Q: The target is a WD40 repeat domain-containing protein from Streptomyces, possibly a single domain of it: MVVISPDGTWLATGGDDGRVWIWDAATGRTTATLTGHTGSVTAVAISPDGTQLATVSNDRTVLIWDRSSGDLVTAMRTEGALRALKWTPGGDGLAAGGDLGLYLYDFDPGVQPTS

The starting binder is a 126-residue nanobody: QVQLQESGGGLVMTGGSLRLSCAVSGRTFSVNIMAWFRQAPGKEREFVSGMNLIDGGTYSADSVKDRFTISRDKTKNTVYLQMNSLKPEDTAVYYCAAKRTKGGVIYTEDERYAYWGQGTQVTVSS

Where do they meet?

A: The site spans target strand residues R19, W21, I22, T31–L34, W65 and D66, and loop residues T30, T35 and R67–L72. The binder's CDR3 pairs backbone to backbone with target T31, T33 and T35 and reaches the R67–D71 loop, while CDR2 meets target R19, W21 and T35. Numbering is sequential along each chain, with no antibody scheme. All structures and binding effects here are computed, not measured.

Q: Each mutant swaps binder residues in the current lead, initially the starting design. What does D55->S + R112->Y do?

A: It is predicted to destabilize the complex greatly. D55 in CDR2 hydrogen-bonds to target T35, and R112 in CDR3 to the backbone of target R67 and S68. Serine may be too short and tyrosine too rigid to take over, but the mutant has no reliable pose to show this.

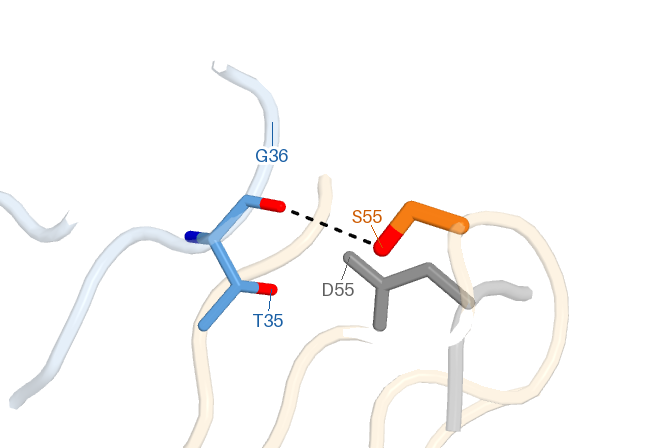
D55->S beside target T35 and G36, with the old side chain gray, the new one orange and target residues blue. These views use one predicted model apiece and draw its polar contacts as dashes; the description keeps to bonds found in a majority of the models.

Q: What about Y59->H + T108->V?

A: Predicted affinity decreases. Y59 in CDR2 rests against target W21, T30 and T33, and T108 in CDR3 bonds to the backbone of target T30 and T31. The new pose is uncertain, though histidine offers less surface and valine lacks threonine's hydroxyl.

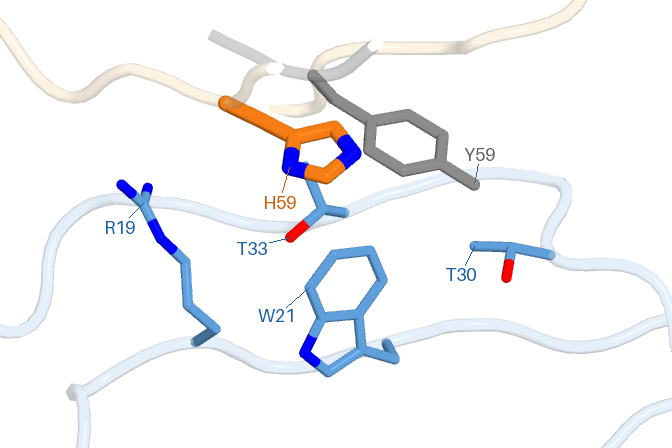
Y59->H with target R19, W21, T30 and T33.

Q: And I106->G + Y107->F, in CDR3?

A: The pair is computed to be strongly unfavorable, with no dependable pose. I106 pairs with the backbone of target T33, and Y107 bonds to that of target R67, S68 and G70. Glycine may loosen the strand, while phenylalanine has no hydroxyl to donate a hydrogen bond.

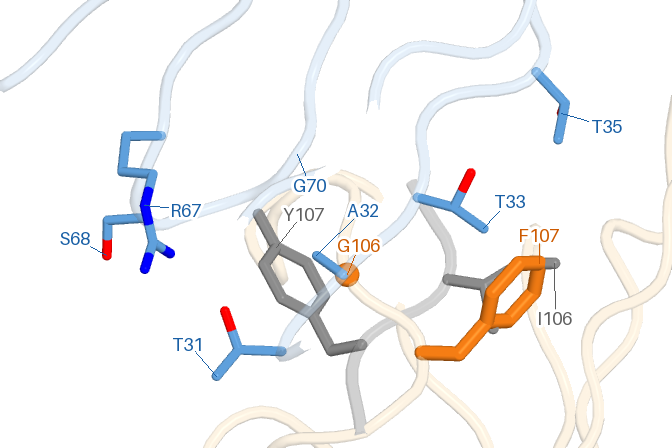
I106->G + Y107->F laid onto the lead's pose, near target T33, R67, S68 and G70.

Q: How does N52->L + G57->L fare in CDR2?

A: It is expected to hurt badly. N52 hydrogen-bonds to target T35, which a leucine side chain cannot do. G57 grazes target R19, where added bulk might crowd. Without a trustworthy pose, both explanations are tentative.

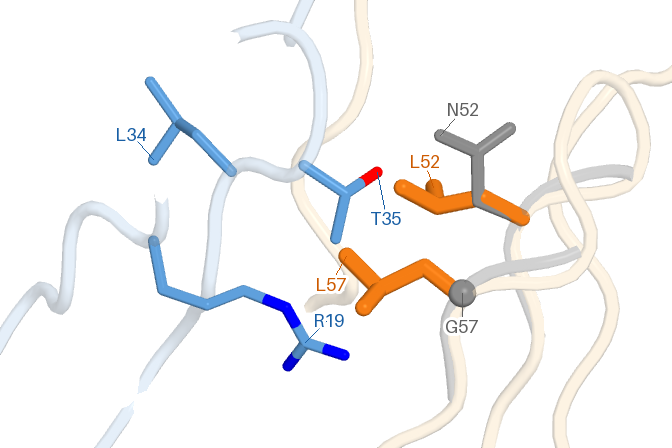
N52->L + G57->L overlaid on the lead's pose, with target R19, L34 and T35.

Q: What happens with R112->K + A114->D in CDR3?

A: Predicted affinity increases, and this becomes the current lead. K112 keeps the bond to target S68's backbone, loses the one to target R67's, and still sits near that arginine's like charge. Neither alanine nor aspartate at 114 touches the target steadily, so the contacts don't explain the gain.

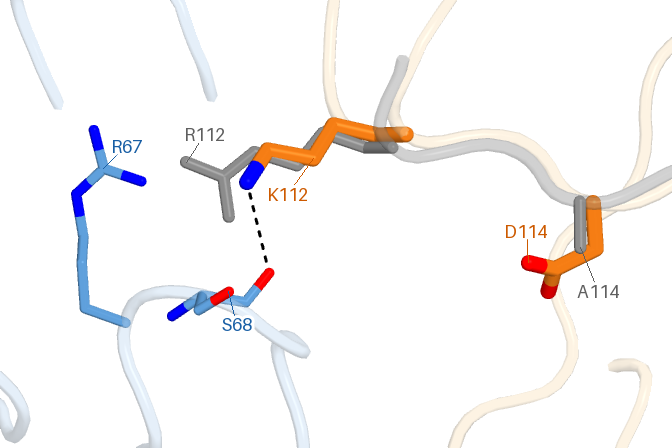
R112->K + A114->D with target R67 and S68.

Q: What does K99->R + K112->A do to that lead?

A: It is predicted to destabilize the complex severely, leaving the pose unresolved. K99 in CDR3 lies against target S69, where arginine's broader tip may fit differently. Alanine at 112 removes a repulsive charge but also the side chain that can reach target S68.

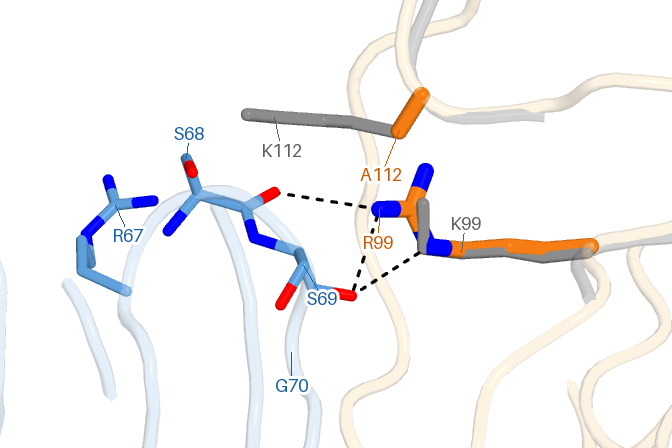
K99->R + K112->A beside target R67, S68, S69 and G70.

Q: And K99->R + Y107->H?

A: This is expected to hurt greatly too, and no clear pose emerges. Histidine may fall short of the target R67 and S68 backbone that Y107 reaches. K99->R recurs here, so it is also a suspect.

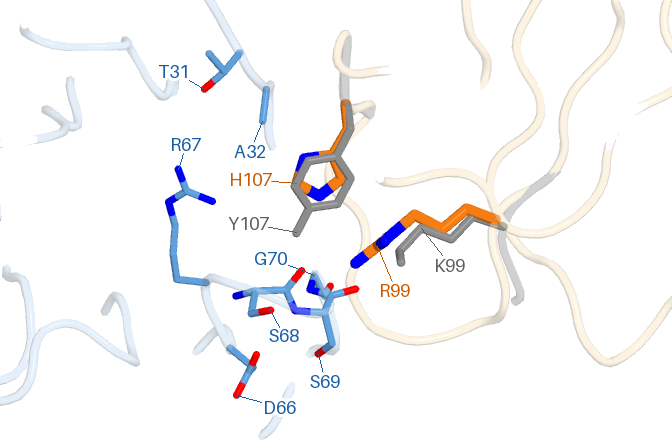
K99->R + Y107->H placed on the lead's pose, around target R67, S68, S69 and G70.

Q: What about T58->E + G103->Y?

A: Predicted affinity decreases sharply. T58 in CDR2 bonds to target R19 through its backbone, which glutamate could also do. G103 in CDR3 skims target G70, D71 and L72, perhaps leaving no room for a ring, though the mutant cannot be placed reliably.

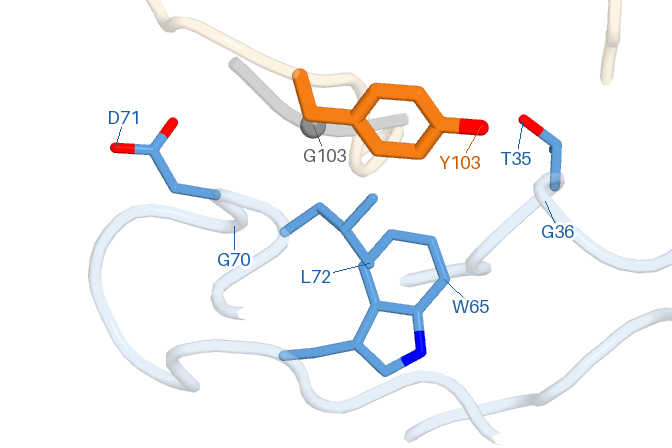
G103->Y with target W65, G70, D71 and L72.

Q: How does D55->P + G104->H come out?

A: It is computed to be highly unfavorable, with no settled pose. Both original residues hydrogen-bond to target T35, G104 through its CDR3 backbone. Proline loses the carboxylate, and histidine may resist a backbone shape that glycine adopts easily.

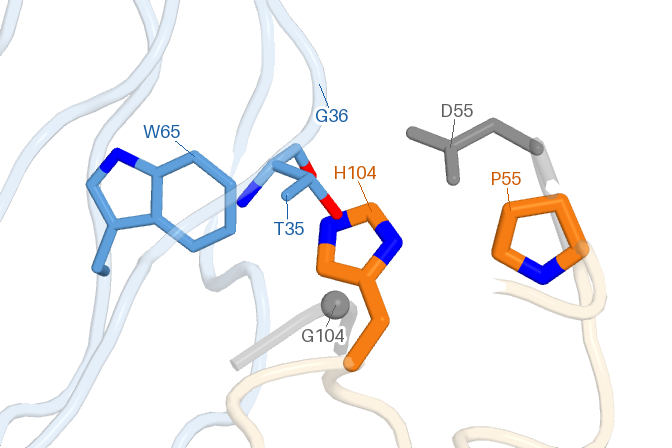
D55->P + G104->H near target T35, G36 and W65.

Q: And Y107->W + K112->D?

A: A large decrease in affinity is predicted. W107 lies against target A32, R67 and G70 but makes none of tyrosine's hydrogen bonds. D112 loses steady contact, despite its charge being opposite to target R67's. Binder D55 loses its bond to target T35, and Y59 leaves target T30. Binder E109 gains a salt bridge with target R29 and I106 meets target T35, apparently too little to compensate.

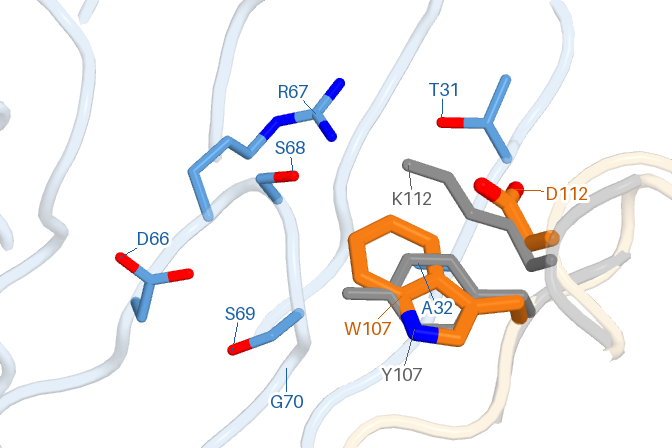
Y107->W + K112->D with target A32, R67, S68 and G70.

Q: What does G103->R + G104->E do?

A: It is expected to hurt substantially, and the pose is in doubt. These glycines pass close to target G70–L72 and T35. Long, charged side chains may crowd that passage or distort the loop.

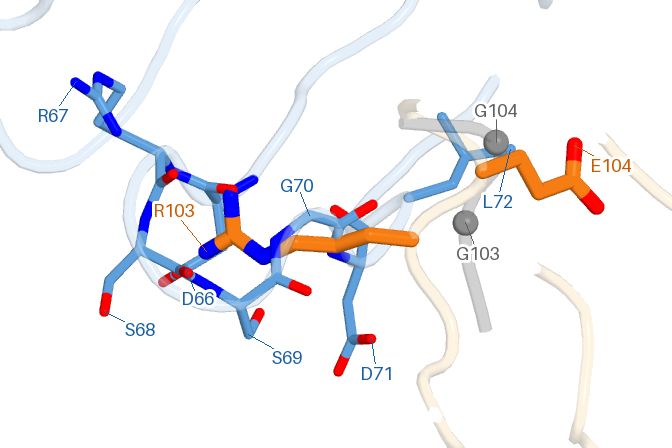
G103->R + G104->E superposed on the lead's pose, along target D66–L72.

Q: What about G103->L + V105->I?

A: The pair is predicted to destabilize the complex markedly, with no credible pose. V105 in CDR3 nestles against target L34, W65 and G70, and isoleucine is a modest enlargement. Tyrosine, arginine and leucine at 103 all accompany losses, suggesting glycine matters, though none is tested alone.

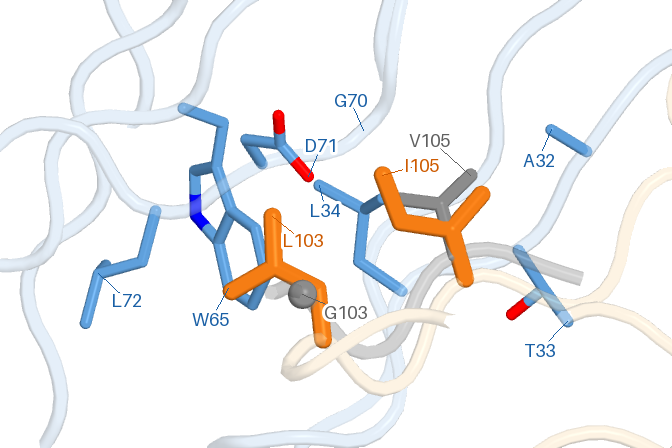
G103->L + V105->I with target L34, W65, G70, D71 and L72.

Q: And T101->Y + I106->L, both in CDR3?

A: Predicted affinity decreases steeply. T101 bonds to target D71 and the backbone of target S69, a spacing tyrosine probably overshoots. Leucine branches differently from isoleucine and may sit less well on target T33. The pose is too uncertain to tell.

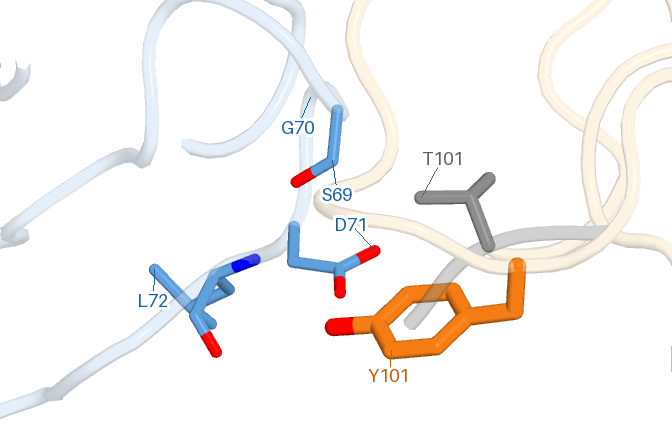
T101->Y set onto the lead's pose, beside target S69, G70, D71 and L72.

Q: How does T58->Y + I106->T fare?

A: It is computed to be very unfavorable, without a convincing pose. Tyrosine could retain the backbone bond from 58 to target R19. Threonine keeps isoleucine's branching but offers target T33 less nonpolar surface, which may be the cost.

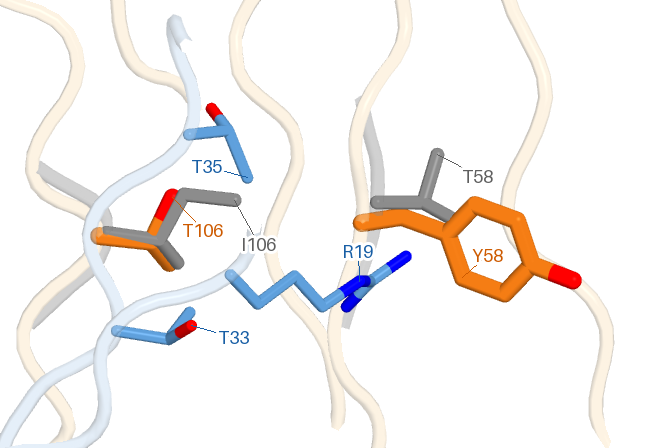
T58->Y + I106->T with target R19, T33 and T35.

Q: What happens with K99->Y + V105->M?

A: It is predicted to stabilize the complex and becomes the current lead. M105 keeps valine's contacts with target L34, W65 and G70 and adds A32, so a longer, flexible chain may fill this nonpolar patch better. Y99 only brushes target S69 and G70, whereas lysine rested on S69. Binder T101 gains a bond to target G70's backbone, while G104 loses its bonds to target T35. Neither swap can take sole credit.

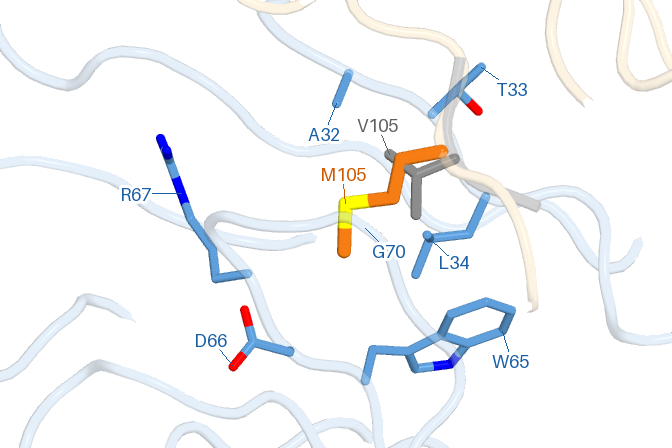
V105->M among target A32, L34, W65 and G70.

Q: And T58->Y + Y107->R?

A: This is expected to help, and it takes over as the current lead. Y58 keeps the backbone bond to target R19. R107 gives up the ring's packing and the bond to target G70 but still bonds to the backbone of target R67 and S68, plausibly because arginine is a long hydrogen-bond donor. Binder G104 regains target T35, and M105 trades target W65 for I22. Binder K112 loses its bond to target S68, and D55 sits less snugly against target T35. Since T58->Y is tolerated here, I106->T looks the likelier cause of the earlier loss.

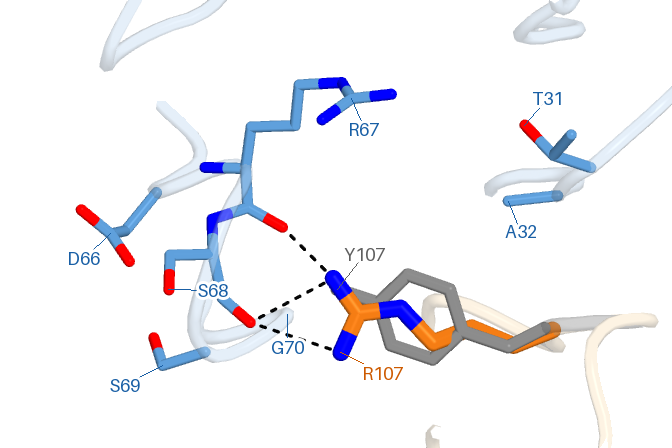
Y107->R with target A32, R67, S68 and G70.

Q: What does M105->V + R107->H do?

A: It is predicted to destabilize the complex heavily, and no firm pose results. Valine may not cover methionine's span across target I22, A32, L34 and G70, but it serves in earlier leads. Histidine at 107 again accompanies a loss, perhaps lacking the reach to target R67 and S68.

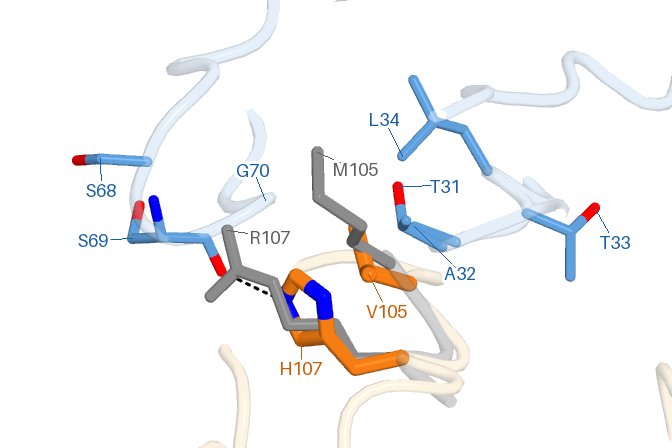
M105->V + R107->H near target A32, L34, S68 and G70.

Q: What about Y99->R + T101->G?

A: The change is computed to be strongly unfavorable. R99 gains a salt bridge with target D71 and a bond to target S69's backbone. However, G101 loses threonine's bonds to target G70 and D71. Binder M105 also leaves target I22, while D55 settles against target T35. The salt bridge seemingly cannot replace threonine's anchoring, although arginine at 99 accompanies a loss every time and may share the blame.

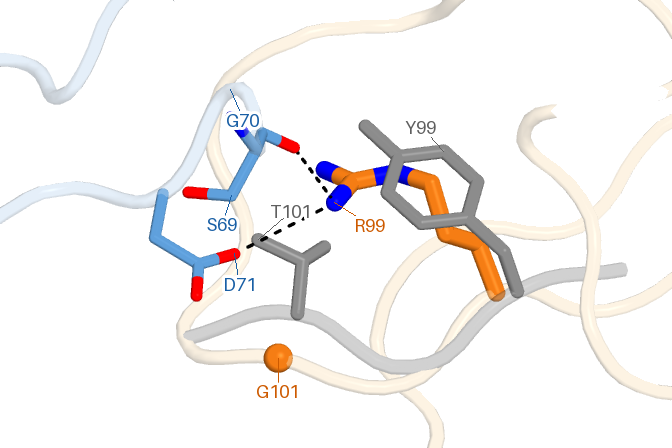
Y99->R + T101->G with target S69, G70 and D71.

Q: Which design is best overall?

A: The one carrying T58->Y + K99->Y + V105->M + Y107->R + R112->K + A114->D. Its predicted affinity is far above the starting design's, and its interface is modelled with confidence.

Its sequence is: QVQLQESGGGLVMTGGSLRLSCAVSGRTFSVNIMAWFRQAPGKEREFVSGMNLIDGGYYSADSVKDRFTISRDKTKNTVYLQMNSLKPEDTAVYYCAAYRTKGGMIRTEDEKYDYWGQGTQVTVSS

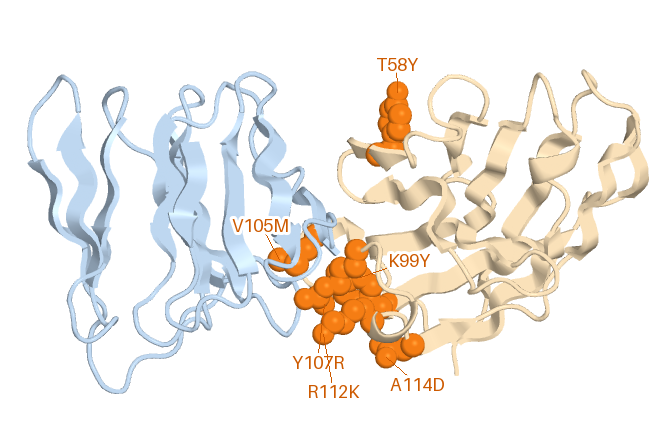
The whole final complex, target pale blue and binder pale orange, with side chains that differ from the start as orange spheres.

Q: What does this target want from a binder?

A: The predictions favor a CDR3 that pairs with the target's backbone at T31, T33 and T35, using binder T108, I106 and G104. They favor a flexible nonpolar side chain such as methionine at binder 105, over target I22, A32 and L34. At the target loop, they favor a long donor, arginine or tyrosine, at binder 107 for the R67 and S68 backbone, and a small hydroxyl side chain at binder 101 for D71. In CDR2, they favor keeping polar N52 and D55 at target T35 and aromatic Y59 against target W21 and T33. Binder 58 works through its backbone and accepts threonine or tyrosine.

The predictions disfavor side chains at binder 103 and 104, replacing I106, arginine at 99, phenylalanine, histidine or tryptophan at 107, and tyrosine, alanine or aspartate at 112. Because every swap comes paired with another, each preference remains an inference.